# Fitting a minibinder to a Ruminococcus AIG2-like protein

How can a small protein grip a surface where nonpolar side chains lie among acidic ones, beside a strand whose backbone needs hydrogen-bond partners? This site on a gamma-glutamylcyclotransferase AIG2-like domain-containing protein from Ruminococcus poses that problem for a 63-residue minibinder. All structures and effects on binding here are computed, not measured.

Target sequence: MSKKILYAAYGSNINLEQMAYRCPNSTVAGTAMLKGYELQFRHHATVEQNADAEVPVLLWELDSQDERFLDKYEGWPKYYRKESITLELNGESVEAMVYIMNGDRPLESPTAQYYDIIEQGYRENGLNTSYLETALAEAIQSENLEMNEEMQIGFDMIY

Starting binder: MARPREVIREKGGKYEVYLIVYDPSEERWRQKKLIFPLSVSLSFIERFADEQLKKFVERIRRR

A model of the two together, with the target as the first chain:
Amino acid sequence: MSKKILYAAYGSNINLEQMAYRCPNSTVAGTAMLKGYELQFRHHATVEQNADAEVPVLLWELDSQDERFLDKYEGWPKYYRKESITLELNGESVEAMVYIMNGDRPLESPTAQYYDIIEQGYRENGLNTSYLETALAEAIQSENLEMNEEMQIGFDMIY
Amino acid sequence: MARPREVIREKGGKYEVYLIVYDPSEERWRQKKLIFPLSVSLSFIERFADEQLKKFVERIRRR
């Protein structure tokens, strides 16, 4: 009777404590890789199609009430849109909903607090933080270079 | 809190290592990029990057 969907979280909704508050009826269905997408920070997290990339996700099973709560939290449809995606869960092809940021916002680093919430979610769910760290590095690099330094390592520096 | 991070990537025929530190006094992320030829071992890169990260953290958080 109750309609349930799978939802793929790649940002703050990976954090179990955050989701317990936001979606009290939700349950974790497992972890997966969203292939063909790249994790990005545009102040908040989003994903963008990139055939050579992938993003770890935590899959949630939601009822319609939980989805309505998430829509409100995500500012759907204005701030984020919904898309249906296909991914592999435990060797099975499944359909899941994902929130993707609207518009052409530039890459922009997150606040430290927002980032730490996501990083905690990664660690508590066994996700590889290298994906998260790469997205952070790209966002910082895009903010232009007054605060960034570069060092070339040559043979002279080694010996 | 915002702990220092190292990110290693192979890009453009080189190793690129990003050292990332949050600067609480300016409330922003700071980044230093190290570039190594592919002939350098990853173990050397990790040791060198660790030392550079410690210096970077110390400089950013210096009183």

Each step mutates the incumbent, the best design so far, and is compared with it. Target residues are labelled as such; all others belong to the binder.

## The paired strand and the adjoining loop and helix

Step 1. What do Q31L and K32L, together in the binder's third strand, do to binding?

Result: They give a large predicted gain, and the double mutant becomes the incumbent. L31 keeps the glutamine's contact with target I140 and its backbone hydrogen bond to target E149, while also reaching target A137 and Q141. L32 lies against target E149, as the lysine does, and adds target E150. Better nonpolar packing is a plausible cause, but neither mutation can be credited alone.

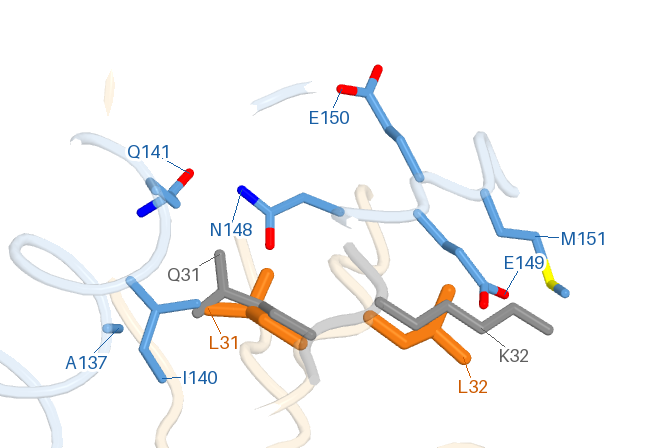
Q31L and K32L, with old side chains gray, new ones orange and target residues, including A137, I140, Q141, E149 and E150, blue. Here and below, any dashes link polar atoms that lie close in one sampled model; the text follows the consensus of the predictions, so the two can differ.

Step 2. How does V40I, in the loop after that strand, fare?

Result: Predicted binding is essentially unchanged, and the incumbent stays. Valine touches target I158, whereas the longer isoleucine meets target F155, apparently an even trade of hydrophobic partners.

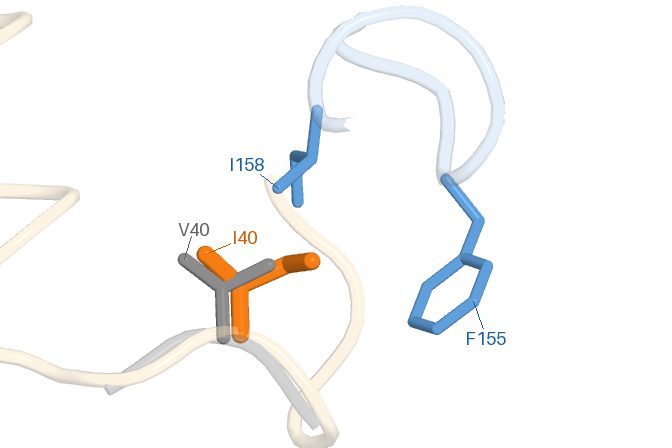
V40I beside target F155 and I158.

Step 3. What follows from F44E in the binder's first helix?

Result: The mutation is predicted to be neutral and is not kept. Glutamate preserves the ring's contact with target I158 and adds target Y159, which suggests that this position does not need an aromatic group.

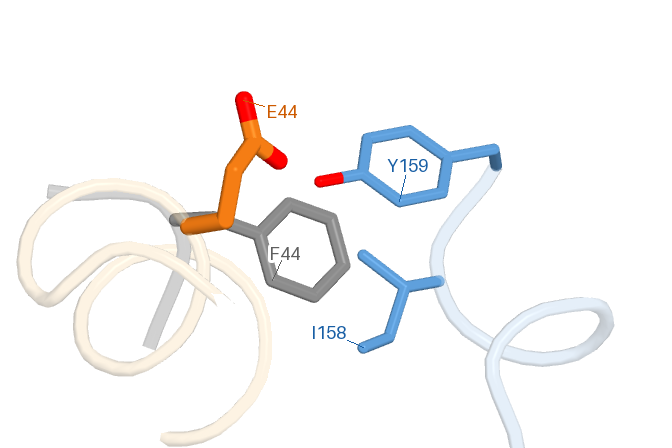
F44E with target I158 and Y159.

## The sheet against the target's helices

Step 4. What is the effect of Y22Q in the second strand?

Result: The modelled interaction gets weaker, so Y22 remains. Tyrosine rests on target A112, which glutamine only grazes. A broad ring probably covers the small alanine better than a flexible amide can.

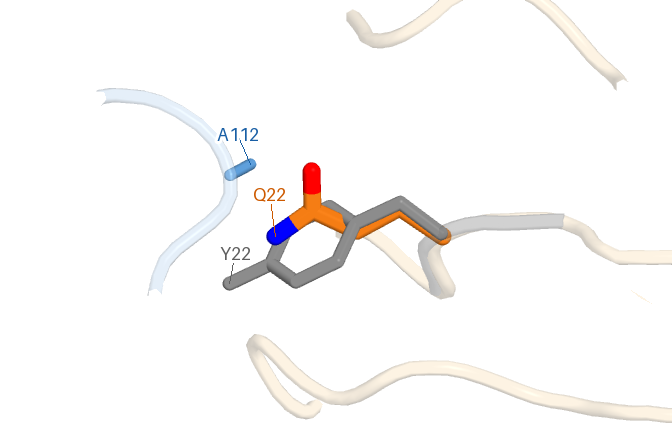
Y22Q near target A112.

Step 5. How does the same strand respond to Y18V?

Result: This is a predicted loss, and the incumbent stands. Tyrosine lies against target A137, while valine scarcely reaches target A137 or Q141 and seems too short for the gap. Elsewhere, K33 loses its salt bridge to target E150.

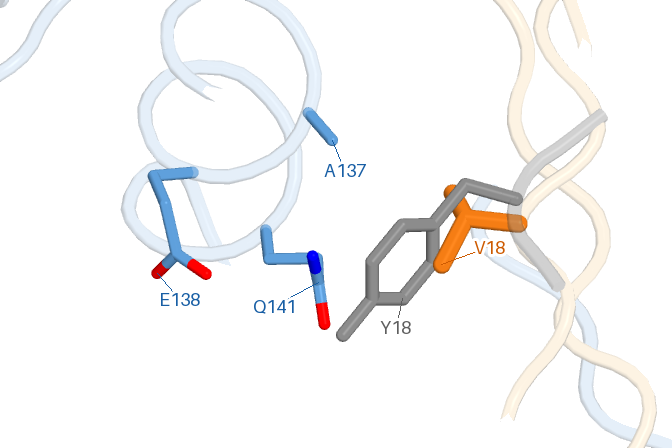
Y18V with target A137, E138 and Q141.

Step 6. What happens with L31Y in the third strand?

Result: It is computed to be strongly unfavorable and is discarded. Tyrosine still touches target I140 and Q141, but loses leucine's contact with target A137 and the backbone hydrogen bond to target E149. The ring may be too bulky to fit without disturbing the strand pairing.

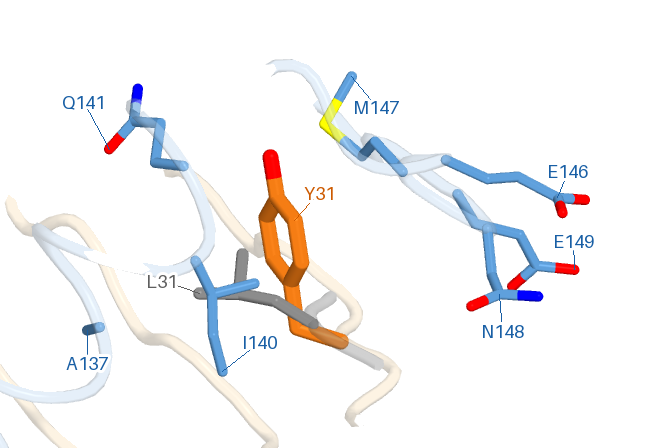
L31Y among target residues including A137, I140, Q141 and E149.

Step 7. What does R28D, a charge reversal early in the third strand, do?

Result: Predicted binding is reduced, and R28 stays. Arginine leans on target M147; aspartate gives this up and merely brushes target S109 and N144. Lost reach could be responsible, as could added negative charge near an acidic target.

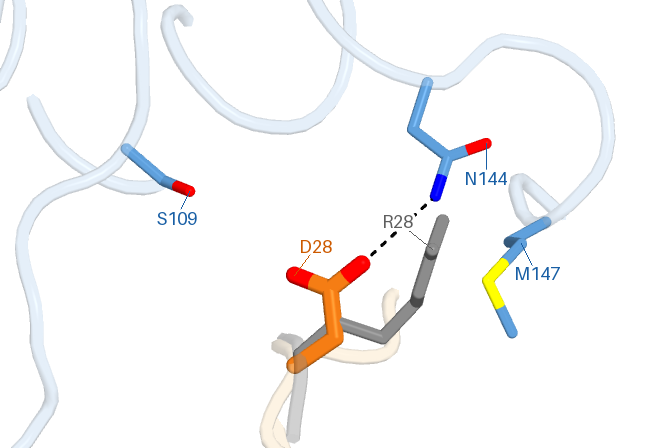
R28D with target S109, N144 and M147.

Step 8. How does W29Q, one position along, compare with the incumbent?

Result: The predicted loss is large, and W29 is retained. Tryptophan nestles among target S109, A112, Y115, L136 and I140 and donates a hydrogen bond to the backbone of target P110. The glutamine variant cannot be placed reliably, so its contacts are unknown. The indole's combination of a wide nonpolar face and a polar NH likely makes it an anchor.

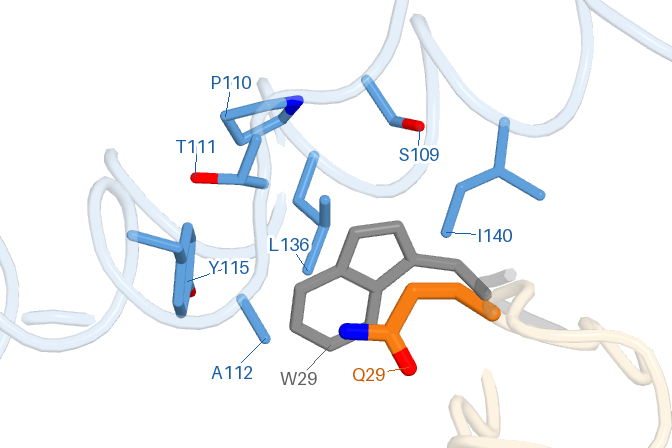
W29Q with target residues including P110, A112, Y115, L136 and I140.

Step 9. What comes of L31V in the same strand?

Result: The modelled interaction gets much weaker, so L31 stays. Valine holds on to target I140 alone, losing target A137 and Q141 and the backbone bond to target E149. Taken with L31Y, this implies that shape matters as well as hydrophobicity: leucine fits where both a smaller and a larger side chain fare badly.

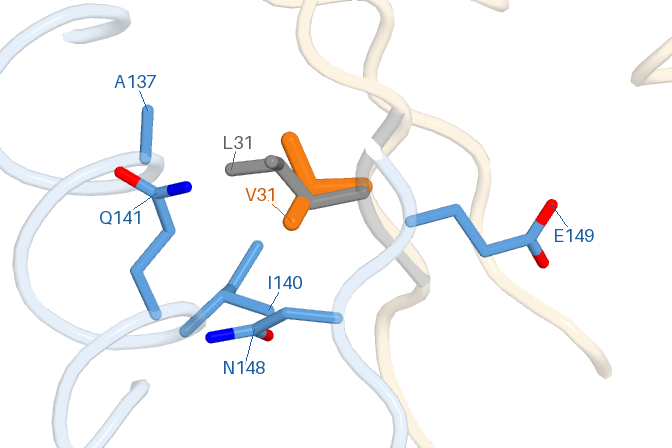
L31V near target A137, I140, Q141 and E149.

## The loops and the target's acidic patch

Step 10. What do the loop mutations S25E and V40I do together?

Result: The pair is predicted to be neutral and is not carried forward. Neither serine nor glutamate at position 25 has a lasting target contact, and I40 touches target I158 just as valine does.

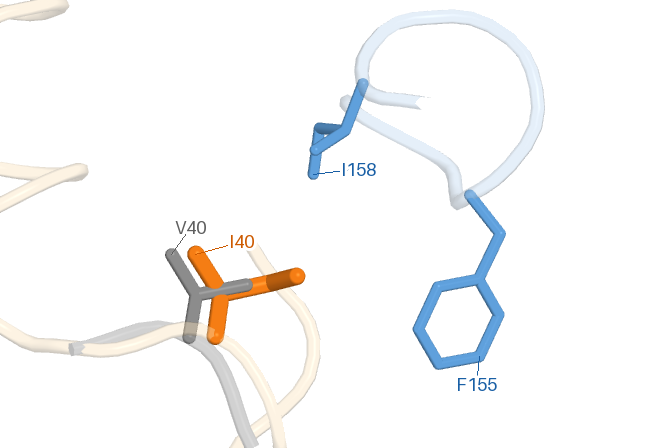
V40I alongside target F155 and I158.

Step 11. How does R3W, in the N-terminal loop, affect binding?

Result: It is predicted to be deleterious, leaving the incumbent in place. Arginine forms a salt bridge with target E119, despite the nearby positive charge of target R123. Tryptophan finds no stable partner, so the lost ion pair is a likely cause.

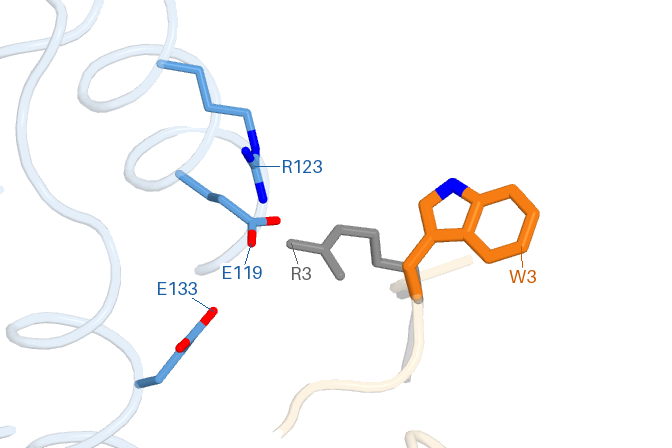
R3W with target E119, R123 and E133.

Step 12. What if R3K is combined with R5Y in the first strand?

Result: Predicted binding is reduced, and neither is kept. K3 retains the salt bridge to target E119 and remains close to target R123. Y5 keeps contact with target Y115 and E133, but exchanges arginine's salt bridges to target D116 and E119 for packing and a hydrogen bond with the latter. The loss cannot be assigned to either mutation alone.

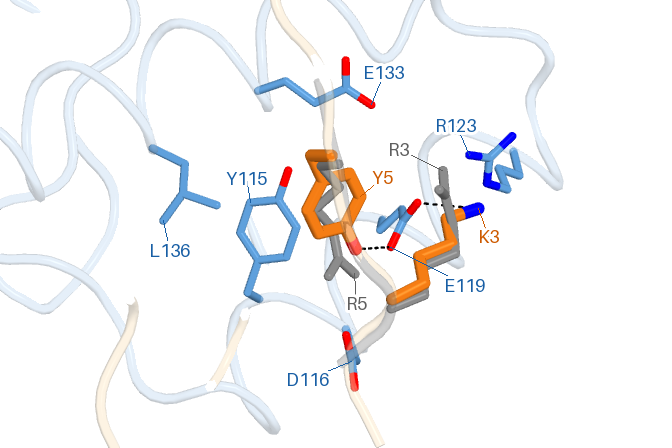
R3K and R5Y with target residues including Y115, D116, E119, R123 and E133.

Step 13. What does R5A do by itself?

Result: Predicted binding is about the same, and the incumbent keeps R5. Alanine touches target E133 but gives up target Y115 and the salt bridges, while the backbone of A2 gains a hydrogen bond to target D116, perhaps in compensation. Losing those bridges therefore seems insufficient to explain step 12, where tyrosine's bulk or the lysine may matter.

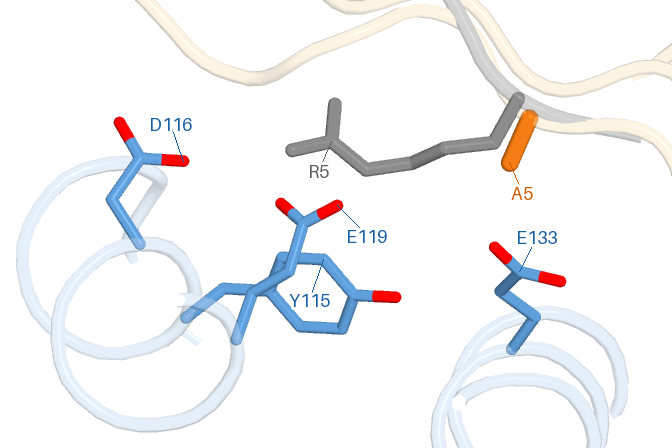
R5A beside target Y115, D116, E119 and E133.

## The second strand and the target's C-terminal end

Step 14. What is the effect of Y18F, which removes a hydroxyl from the second strand?

Result: Predicted binding is improved, and this design becomes the incumbent. Phenylalanine keeps tyrosine's contact with target A137 and also settles against target Q141. The gain comes even though R30 and K33 lose their salt bridges to target E149 and E150, respectively. Read with Y18V, it suggests that the ring supplies useful reach and sits better without the hydroxyl.

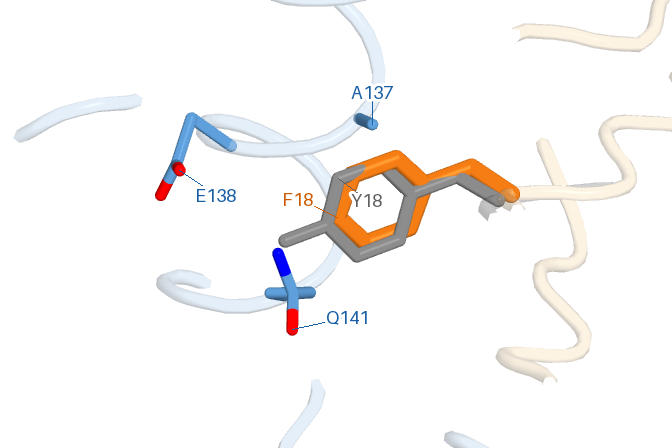
Y18F with target A137, E138 and Q141.

Step 15. How do V40I in the loop and F44E in the helix behave as a pair?

Result: They are computed to be neutral and are not adopted. Both positions touch target I158 before and after. Nearby, F48 trades target M151 for target I158, and L34 picks up target I153, with no evident net benefit.

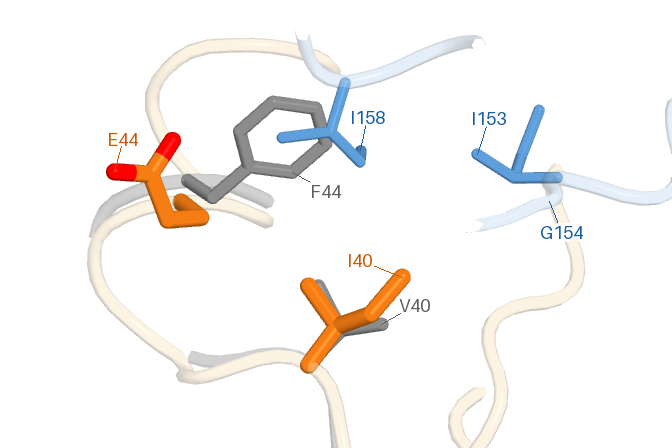
V40I and F44E near target I153, G154 and I158.

Step 16. What happens when V40I accompanies another loop mutation, P24S?

Result: The modelled interaction is about as strong as before, so the incumbent stands. Position 24 makes no persistent target contact as proline or serine. I40 adds target F155 to valine's contact with target I158, showing that an extra contact need not bring a predicted gain.

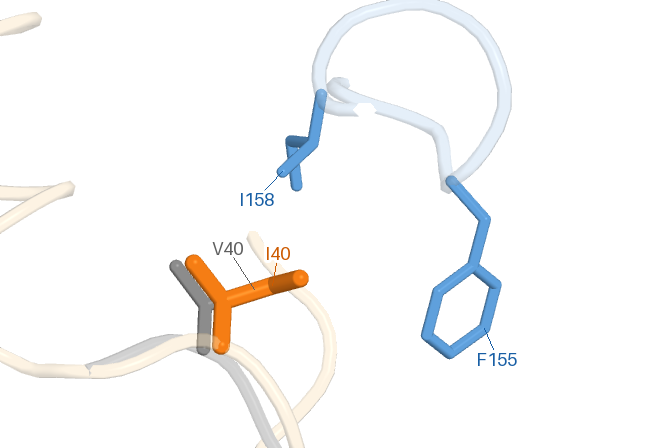
V40I with target F155 and I158.

## The whole interface

The best design carries Y18F, Q31L and K32L. It shows a large predicted gain over the start, and its interface is modelled with confidence.

Final binder: MARPREVIREKGGKYEVFLIVYDPSEERWRLLKLIFPLSVSLSFIERFADEQLKKFVERIRRR

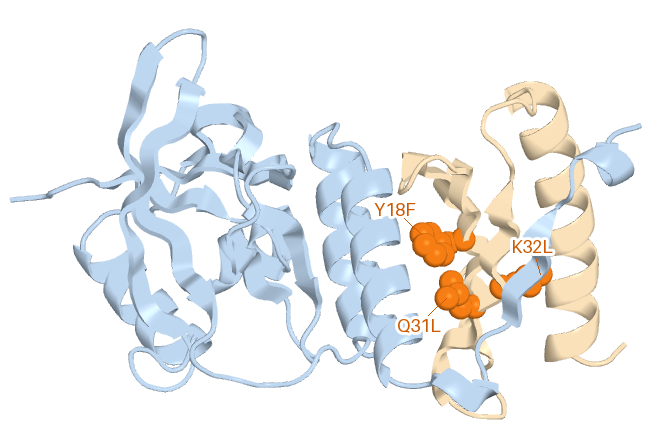
The final complex, with the target pale blue, the binder pale orange and the side chains changed by Y18F, Q31L and K32L as orange spheres.

The predictions favor a binder whose third strand pairs with the target's, through backbone hydrogen bonds from L31, K33 and I35 to target E149, M151 and I153. Against the target's helices they favor well-fitted, largely nonpolar side chains: tryptophan at binder position 29, leucine at 31, phenylalanine at 18 and tyrosine at 22. L32 belongs to the favored design, although its own contribution is untested. At the margins, arginine is preferred to aspartate at 28 and to tryptophan at 3, where it pairs with target E119.

The mutations most to avoid are W29Q, L31Y and L31V, followed by those that remove the ring at 18 or 22, along with R28D, R3W and the R3K and R5Y pair. Alanine at 5 and the mutations tried at 24, 25, 40 and 44 are predicted to be tolerated but offer no advantage.